Interviewer: The target is an Arm DNA-binding domain-containing protein from Flavobacteriaceae, possibly just one domain of it.

Target sequence: MQTNSTFSVLFFTRKPRGKSKNHSVYARVTINGKCSEISLKRSVSLNNWDSHKGRALGNNEKARVLNLYLDRVYNKFLDCHKQLIEEGISL

Starting nanobody, numbered sequentially: QVQLQESGGGLVQAGGSLRLSCAASEHTIIFYDLGWFRQAPGKEREFVAAIEAYGRSTYYADSVKGRFTISRDNAKRTQYLQMSSLKPEDTAVYYCAADLALEISTSPDEWDYWGQGTQVTVSS

The predicted pose of the binder on its target:
């Protein structure tokens, strides 16, 4: 039996409270209309962030590593959500 | 921000059992690997057990393998540590922990979120 559940993830940045030019990367997870924000403990300069795609910009190693991490986080969140649906757990 | 709260600690005779619980403040806990560490007086915090967010694989320190069982109930946002055949050397403060790591780590430095701890005392 399959339950209906909506699920989305948006990666975004927040300006830190200090003097750092690096912004903190967060995930906004929305499940059935309920939003939660999770710090990913990663940072990126604002000039190197694409807010429309929710990914780092550029063809350099730092961007590649961050985007690989974001892809893995997304897949982990997706897999965990699918597992919950299969177990019959609603949030 | 995830907040964790342990309960279930106490005094028990050697050979006895206890079940520790750790409740989370946020439903997003379902995305976290969960674990237990313990710290005896004068010693460093040491790994006890962990359970993955996805797939439910479990891991145990050699000193507790076969005696302790970790589990999680995502509907209740709670993880459990069932402790059996308790020994005086199991006496410690037990901490629950949570992390978004892609791999389980036995190092406390790798875990981002911690409860305040619950005392377990095993009398001889």

Designer: All structures and effects on binding discussed here come from computer modelling, not from measurement.

Interviewer: What happens with F31E+Y32M, in the nanobody's CDR1?

Designer: Predicted affinity falls sharply. F31 sits against the target's F7, V29, F77 and C80, while Y32 only grazes target I38. The variant has no reliable modelled pose, so its contacts are unknown. A charge probably suits that hydrophobic patch poorly, but this pair cannot separate the two changes.

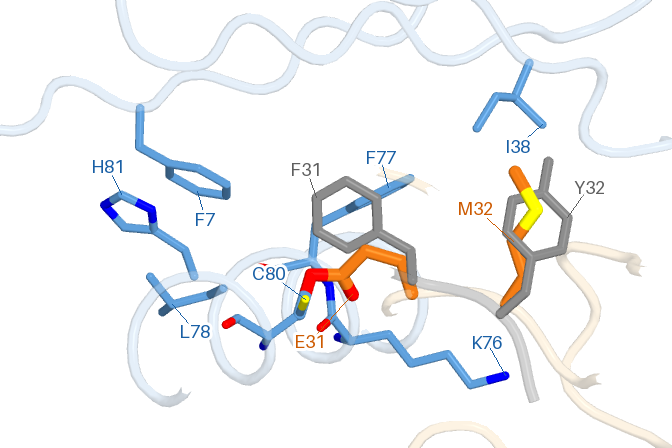
F31E+Y32M near target F7, I38, F77 and C80, with old side chains gray, new ones orange and target residues blue. Here and below, any dashes link polar atoms that lie close in one sampled model; the discussion ignores those that don't recur across predictions.

Interviewer: And F31D alone?

Designer: That gives a large predicted loss, again without a dependable pose. Changing position 31 is therefore enough to do the damage. Aspartate likely cannot fill the ring's space, and its charge would be costly to bury among nonpolar side chains.

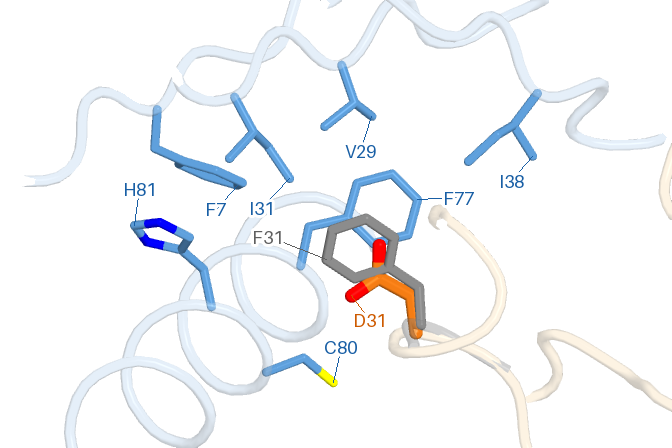
F31D laid onto the earlier design's pose, near target F7, V29, F77 and C80.

Interviewer: What about Y32S?

Designer: Predicted affinity falls. Tyrosine's light touch on target I38 disappears, and serine finds no lasting partner, although the binder's T28 now meets target S36. So little contact is lost that I suspect the ring also supports the loop's shape.

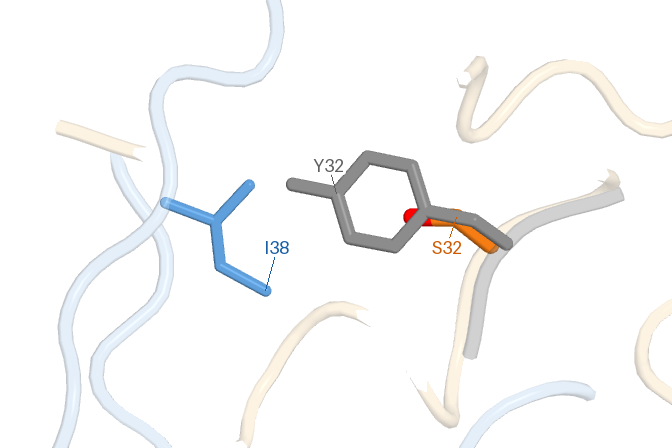
Y32S beside target I38.

Interviewer: How does F31S+G55D fare?

Designer: It brings a steep predicted loss, and the model cannot place the binder with confidence. In the baseline, F31 occupies the hydrophobic patch and the backbone of G55, in CDR2, hydrogen-bonds to target Q83. Even uncharged, serine seems a poor substitute for the ring, though G55D could also contribute.

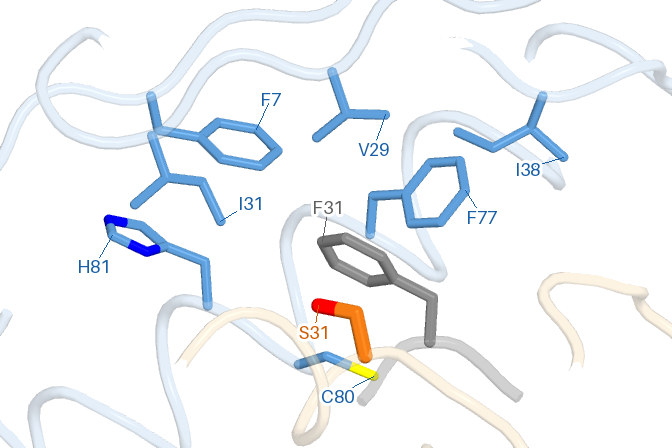
F31S near target F7, V29, F77 and C80.

Interviewer: What does R56N do in CDR2?

Designer: Predicted affinity rises, and this becomes the baseline. Arginine forms a salt bridge with target E87, whereas asparagine has no persistent target contact, so the contacts do not explain the gain. Perhaps the bridge fails to repay the cost of immobilizing a long, well-hydrated side chain.

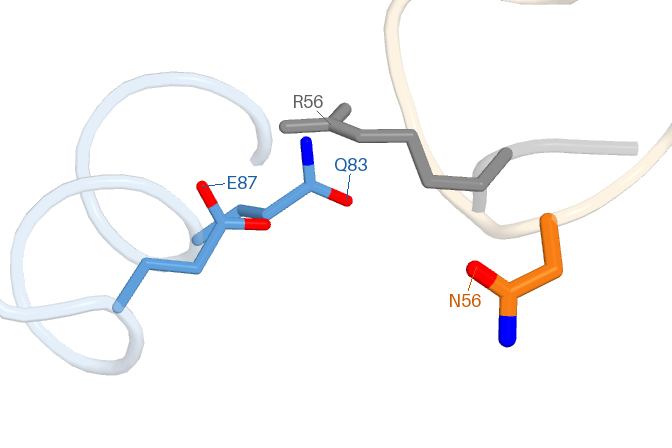
R56N near target Q83 and E87.

Interviewer: And Y54K, in the same loop?

Designer: The result is a predicted loss. Tyrosine lies along the target's helix at D79, C80 and Q83. Lysine keeps only D79, with which it forms a salt bridge. My inference is that a long, charged side chain suits this spot poorly, even with an opposite charge nearby.

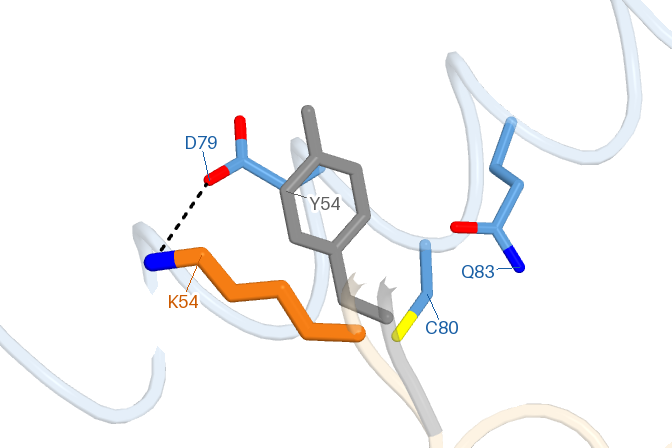
Y54K beside target D79, C80 and Q83.

Interviewer: What comes of Y32I+D112N?

Designer: Predicted affinity drops. Isoleucine rests more fully against target I38 than tyrosine does. In CDR3, D112 lies against target K41, but asparagine only brushes K41 and S39. Elsewhere, the binder's H27 trades its hydrogen bond to target S36 for contact with K34, F31 reaches target I31, and binder D99 pairs with K41. Removing a negative charge near that lysine may hurt, but either change could be responsible.

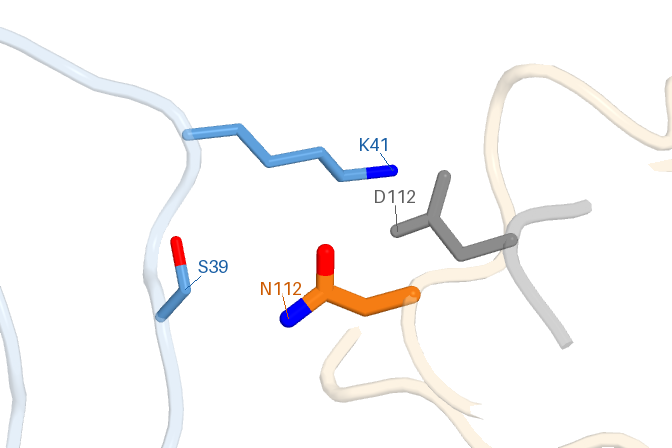
D112N near target S39 and K41.

Interviewer: What does Y32S do now that the baseline carries R56N?

Designer: Here the predicted loss is large. Serine again gives up the faint contact with target I38, and the binder's H27 loses its hydrogen bond to target S36. New contacts from binder T28, F31 and L100, to target S36, I31 and I38 respectively, do not compensate. These shifts fit the idea that Y32 helps position its neighbors.

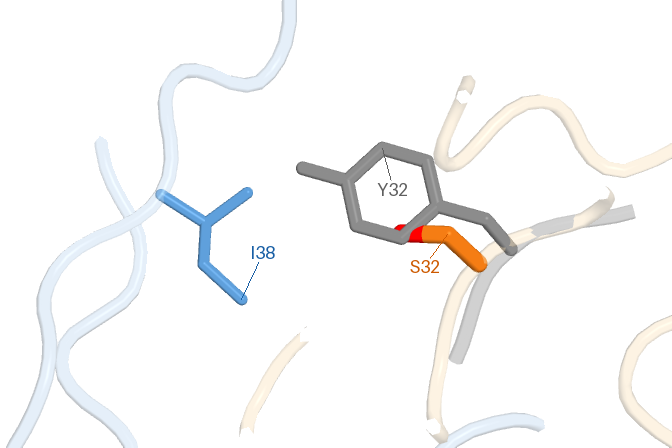
Y32S and target I38.

Interviewer: How about L100F, in CDR3?

Designer: There is a predicted gain, so F100 joins N56 in the baseline. Leucine contacts target F77, while phenylalanine reaches I38, L40, V73 and K76 as well. The larger ring appears to fill a mostly hydrophobic space between the target's strand and helix. The binder's H27 now meets target K34, F31 meets I31, and D99 forms a salt bridge with K41. The hydrogen bond from H27 to target S36 and T28's contact with target I38 are lost.

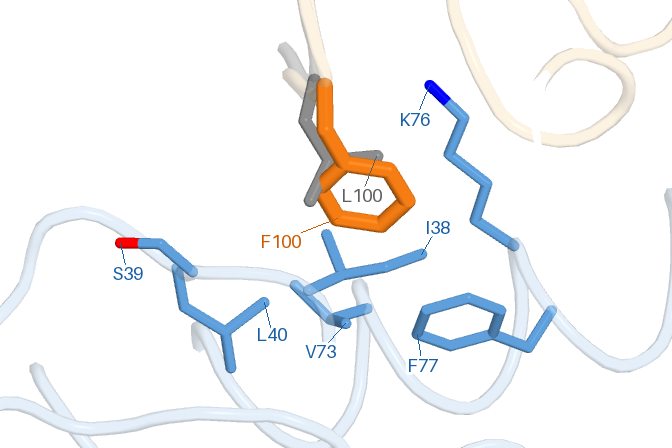
L100F among target I38, L40, V73, K76 and F77.

Interviewer: And F100Y at that same position?

Designer: Predicted affinity goes down. Tyrosine keeps the same target neighbors and adds a hydrogen bond to the backbone of V73. The hydroxyl may crowd the site, or cost more to strip of water than its bond returns.

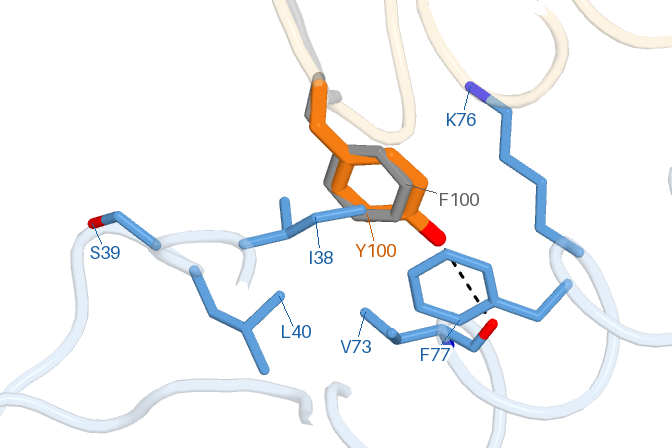
F100Y among target I38, L40, V73, K76 and F77.

Interviewer: What about E110D, further along CDR3?

Designer: Predicted affinity is essentially unchanged, and the baseline stays. Both residues hydrogen-bond to target K41 through their backbone, which plausibly explains why shortening the side chain matters so little.

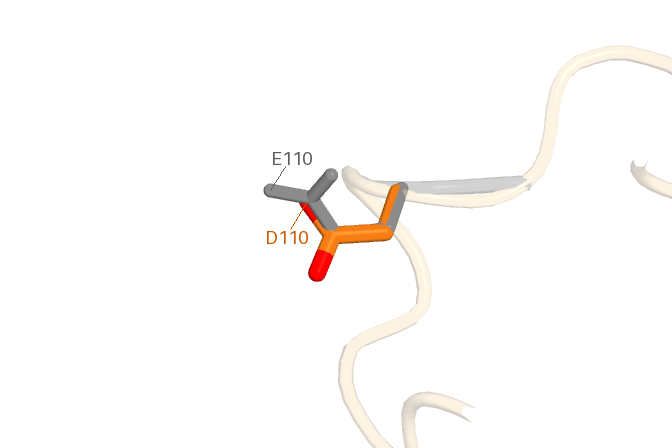
E110D, with no target residue close enough to be drawn.

Interviewer: What is the effect of T28P+L102H?

Designer: A large predicted loss follows. Proline keeps threonine's contact with target S36. In CDR3, L102 lies across the target's helix at Y69, R72, V73 and K76, whereas histidine just skims R72. The binder's H27 also loses target K34, and A53 loses its backbone hydrogen bond to target Q83. Giving up leucine's nonpolar cover is a likely cause, but proline could also distort CDR1.

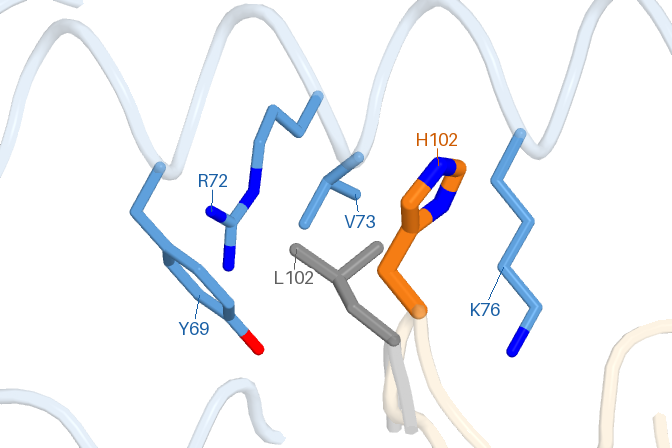
L102H beside target Y69, R72, V73 and K76.

Interviewer: And A53W+D112Y?

Designer: Predicted affinity falls a long way. In CDR2, tryptophan touches target C80, but alanine's backbone hydrogen bond to Q83 is gone. Tyrosine at 112 makes no stable contact, giving up the packing and salt bridge that aspartate has with target K41 in this baseline. Binder L102 also loses target K76. Crowding at 53 or the missing charge at 112 could each explain it.

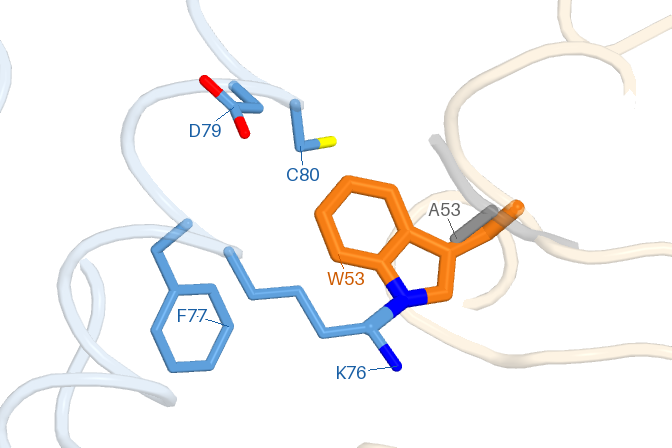
A53W near target K76, F77, D79 and C80.

Interviewer: How does Y54S+D99L turn out?

Designer: Predicted affinity rises, and both changes enter the baseline. Serine keeps target D79 and C80 but lets go of Q83. In CDR3, leucine hardly reaches target K41, where aspartate has a salt bridge. Meanwhile, the binder's H27 gains hydrogen bonds to target S36 and the backbone of C35, and T28 regains target I38. The backbone bonds from binder A53 to Q83 and from E110 to K41 disappear, as does L102's contact with target K76.

The binder may be settling more favorably against the target's strand, though neither change can take the credit alone. Position 54 evidently can do without a ring in this combination, so lysine's length or charge may explain its earlier predicted loss.

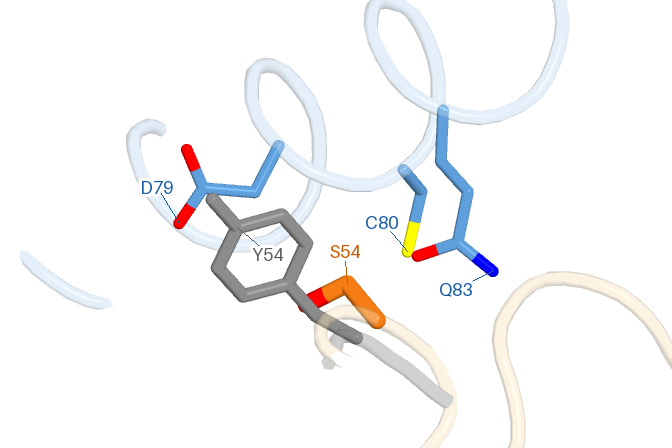
Y54S beside target D79, C80 and Q83.

Interviewer: What about T28D, in CDR1?

Designer: Predicted affinity holds about level, so the baseline keeps threonine. Aspartate preserves both the hydrogen bond and the packing with target S36, but loses I38. That suggests the I38 contact is dispensable at this position, or that something offsets its loss.

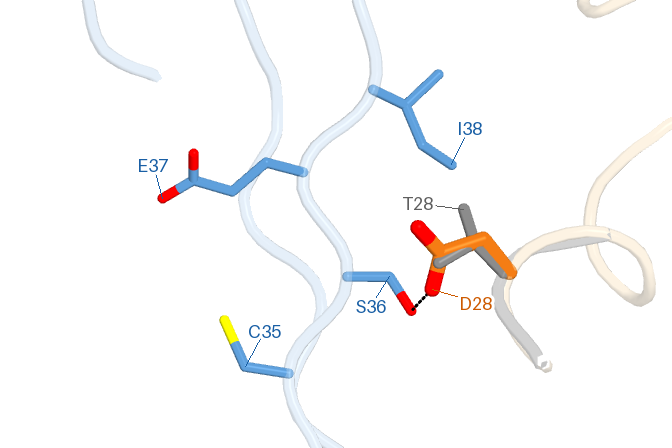
T28D beside target C35, S36, E37 and I38.

Interviewer: And T28S+F100A?

Designer: The predicted loss is large. Serine loses threonine's hydrogen bond and only grazes target S36 and I38. Alanine gives up the ring's broad packing and the backbone bond to target K41, leaving faint contacts with I38, S39 and Y69. The binder's A101 and L102 swap roles, with A101 now touching target V73 and L102 making the backbone bond to K76. Binder H27 also loses its bond to target C35. Emptying the space around position 100 is the likeliest cause, although T28S may add to it.

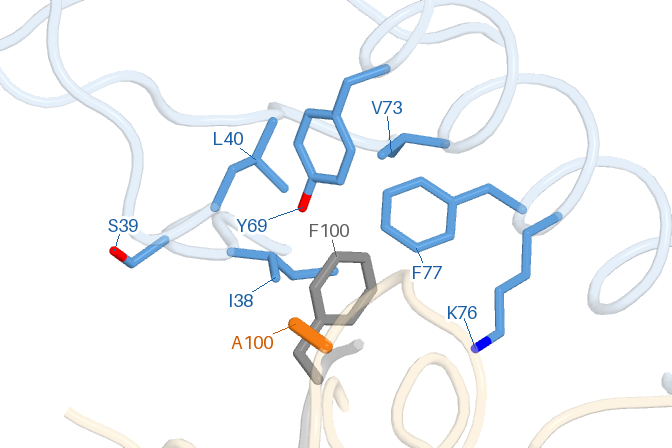
F100A among target I38, L40, Y69, V73, K76 and F77.

Interviewer: Which design comes out best overall?

Designer: The one carrying Y54S+R56N+D99L+L100F. It shows a large predicted gain over the start, and its modelled interface is confident.

Its sequence is: QVQLQESGGGLVQAGGSLRLSCAASEHTIIFYDLGWFRQAPGKEREFVAAIEASGNSTYYADSVKGRFTISRDNAKRTQYLQMSSLKPEDTAVYYCAALFALEISTSPDEWDYWGQGTQVTVSS

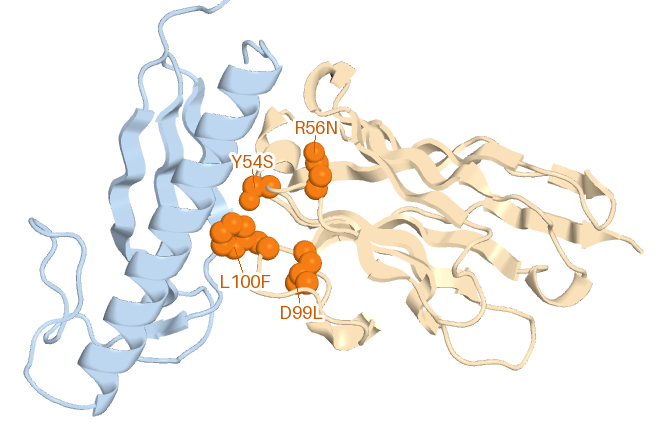
The whole final complex, with the target pale blue, the binder pale orange and side chains that differ from the start as orange spheres.

Interviewer: What does this target want from a binder?

Designer: The predictions favor two phenylalanines as hydrophobic anchors. The binder's F31 covers target V29, I31, I38, F77 and C80, while F100 fits among I38, L40, V73, K76 and F77. They also favor keeping tyrosine at 32 and, less certainly, leucine at 102 against the target's helix. Binder I30 adds nonpolar contact with target L84 and L91, though it is never varied.

Around that core, binder H27 and T28 hydrogen-bond to target S36, and aspartate serves about as well at 28. Binder D33 and D112 pair with target K76 and K41, and G55's backbone bonds to Q83, but their individual worth is not isolated. The predictions favor asparagine over arginine at 56, and serine at 54 together with leucine at 99.

They argue against acidic or small polar residues at 31, serine at 32, lysine at 54, and tyrosine or probably a tiny side chain at 100. An extra salt bridge or hydrogen bond does not reliably bring a predicted gain here, and well-fitted nonpolar packing appears to matter more.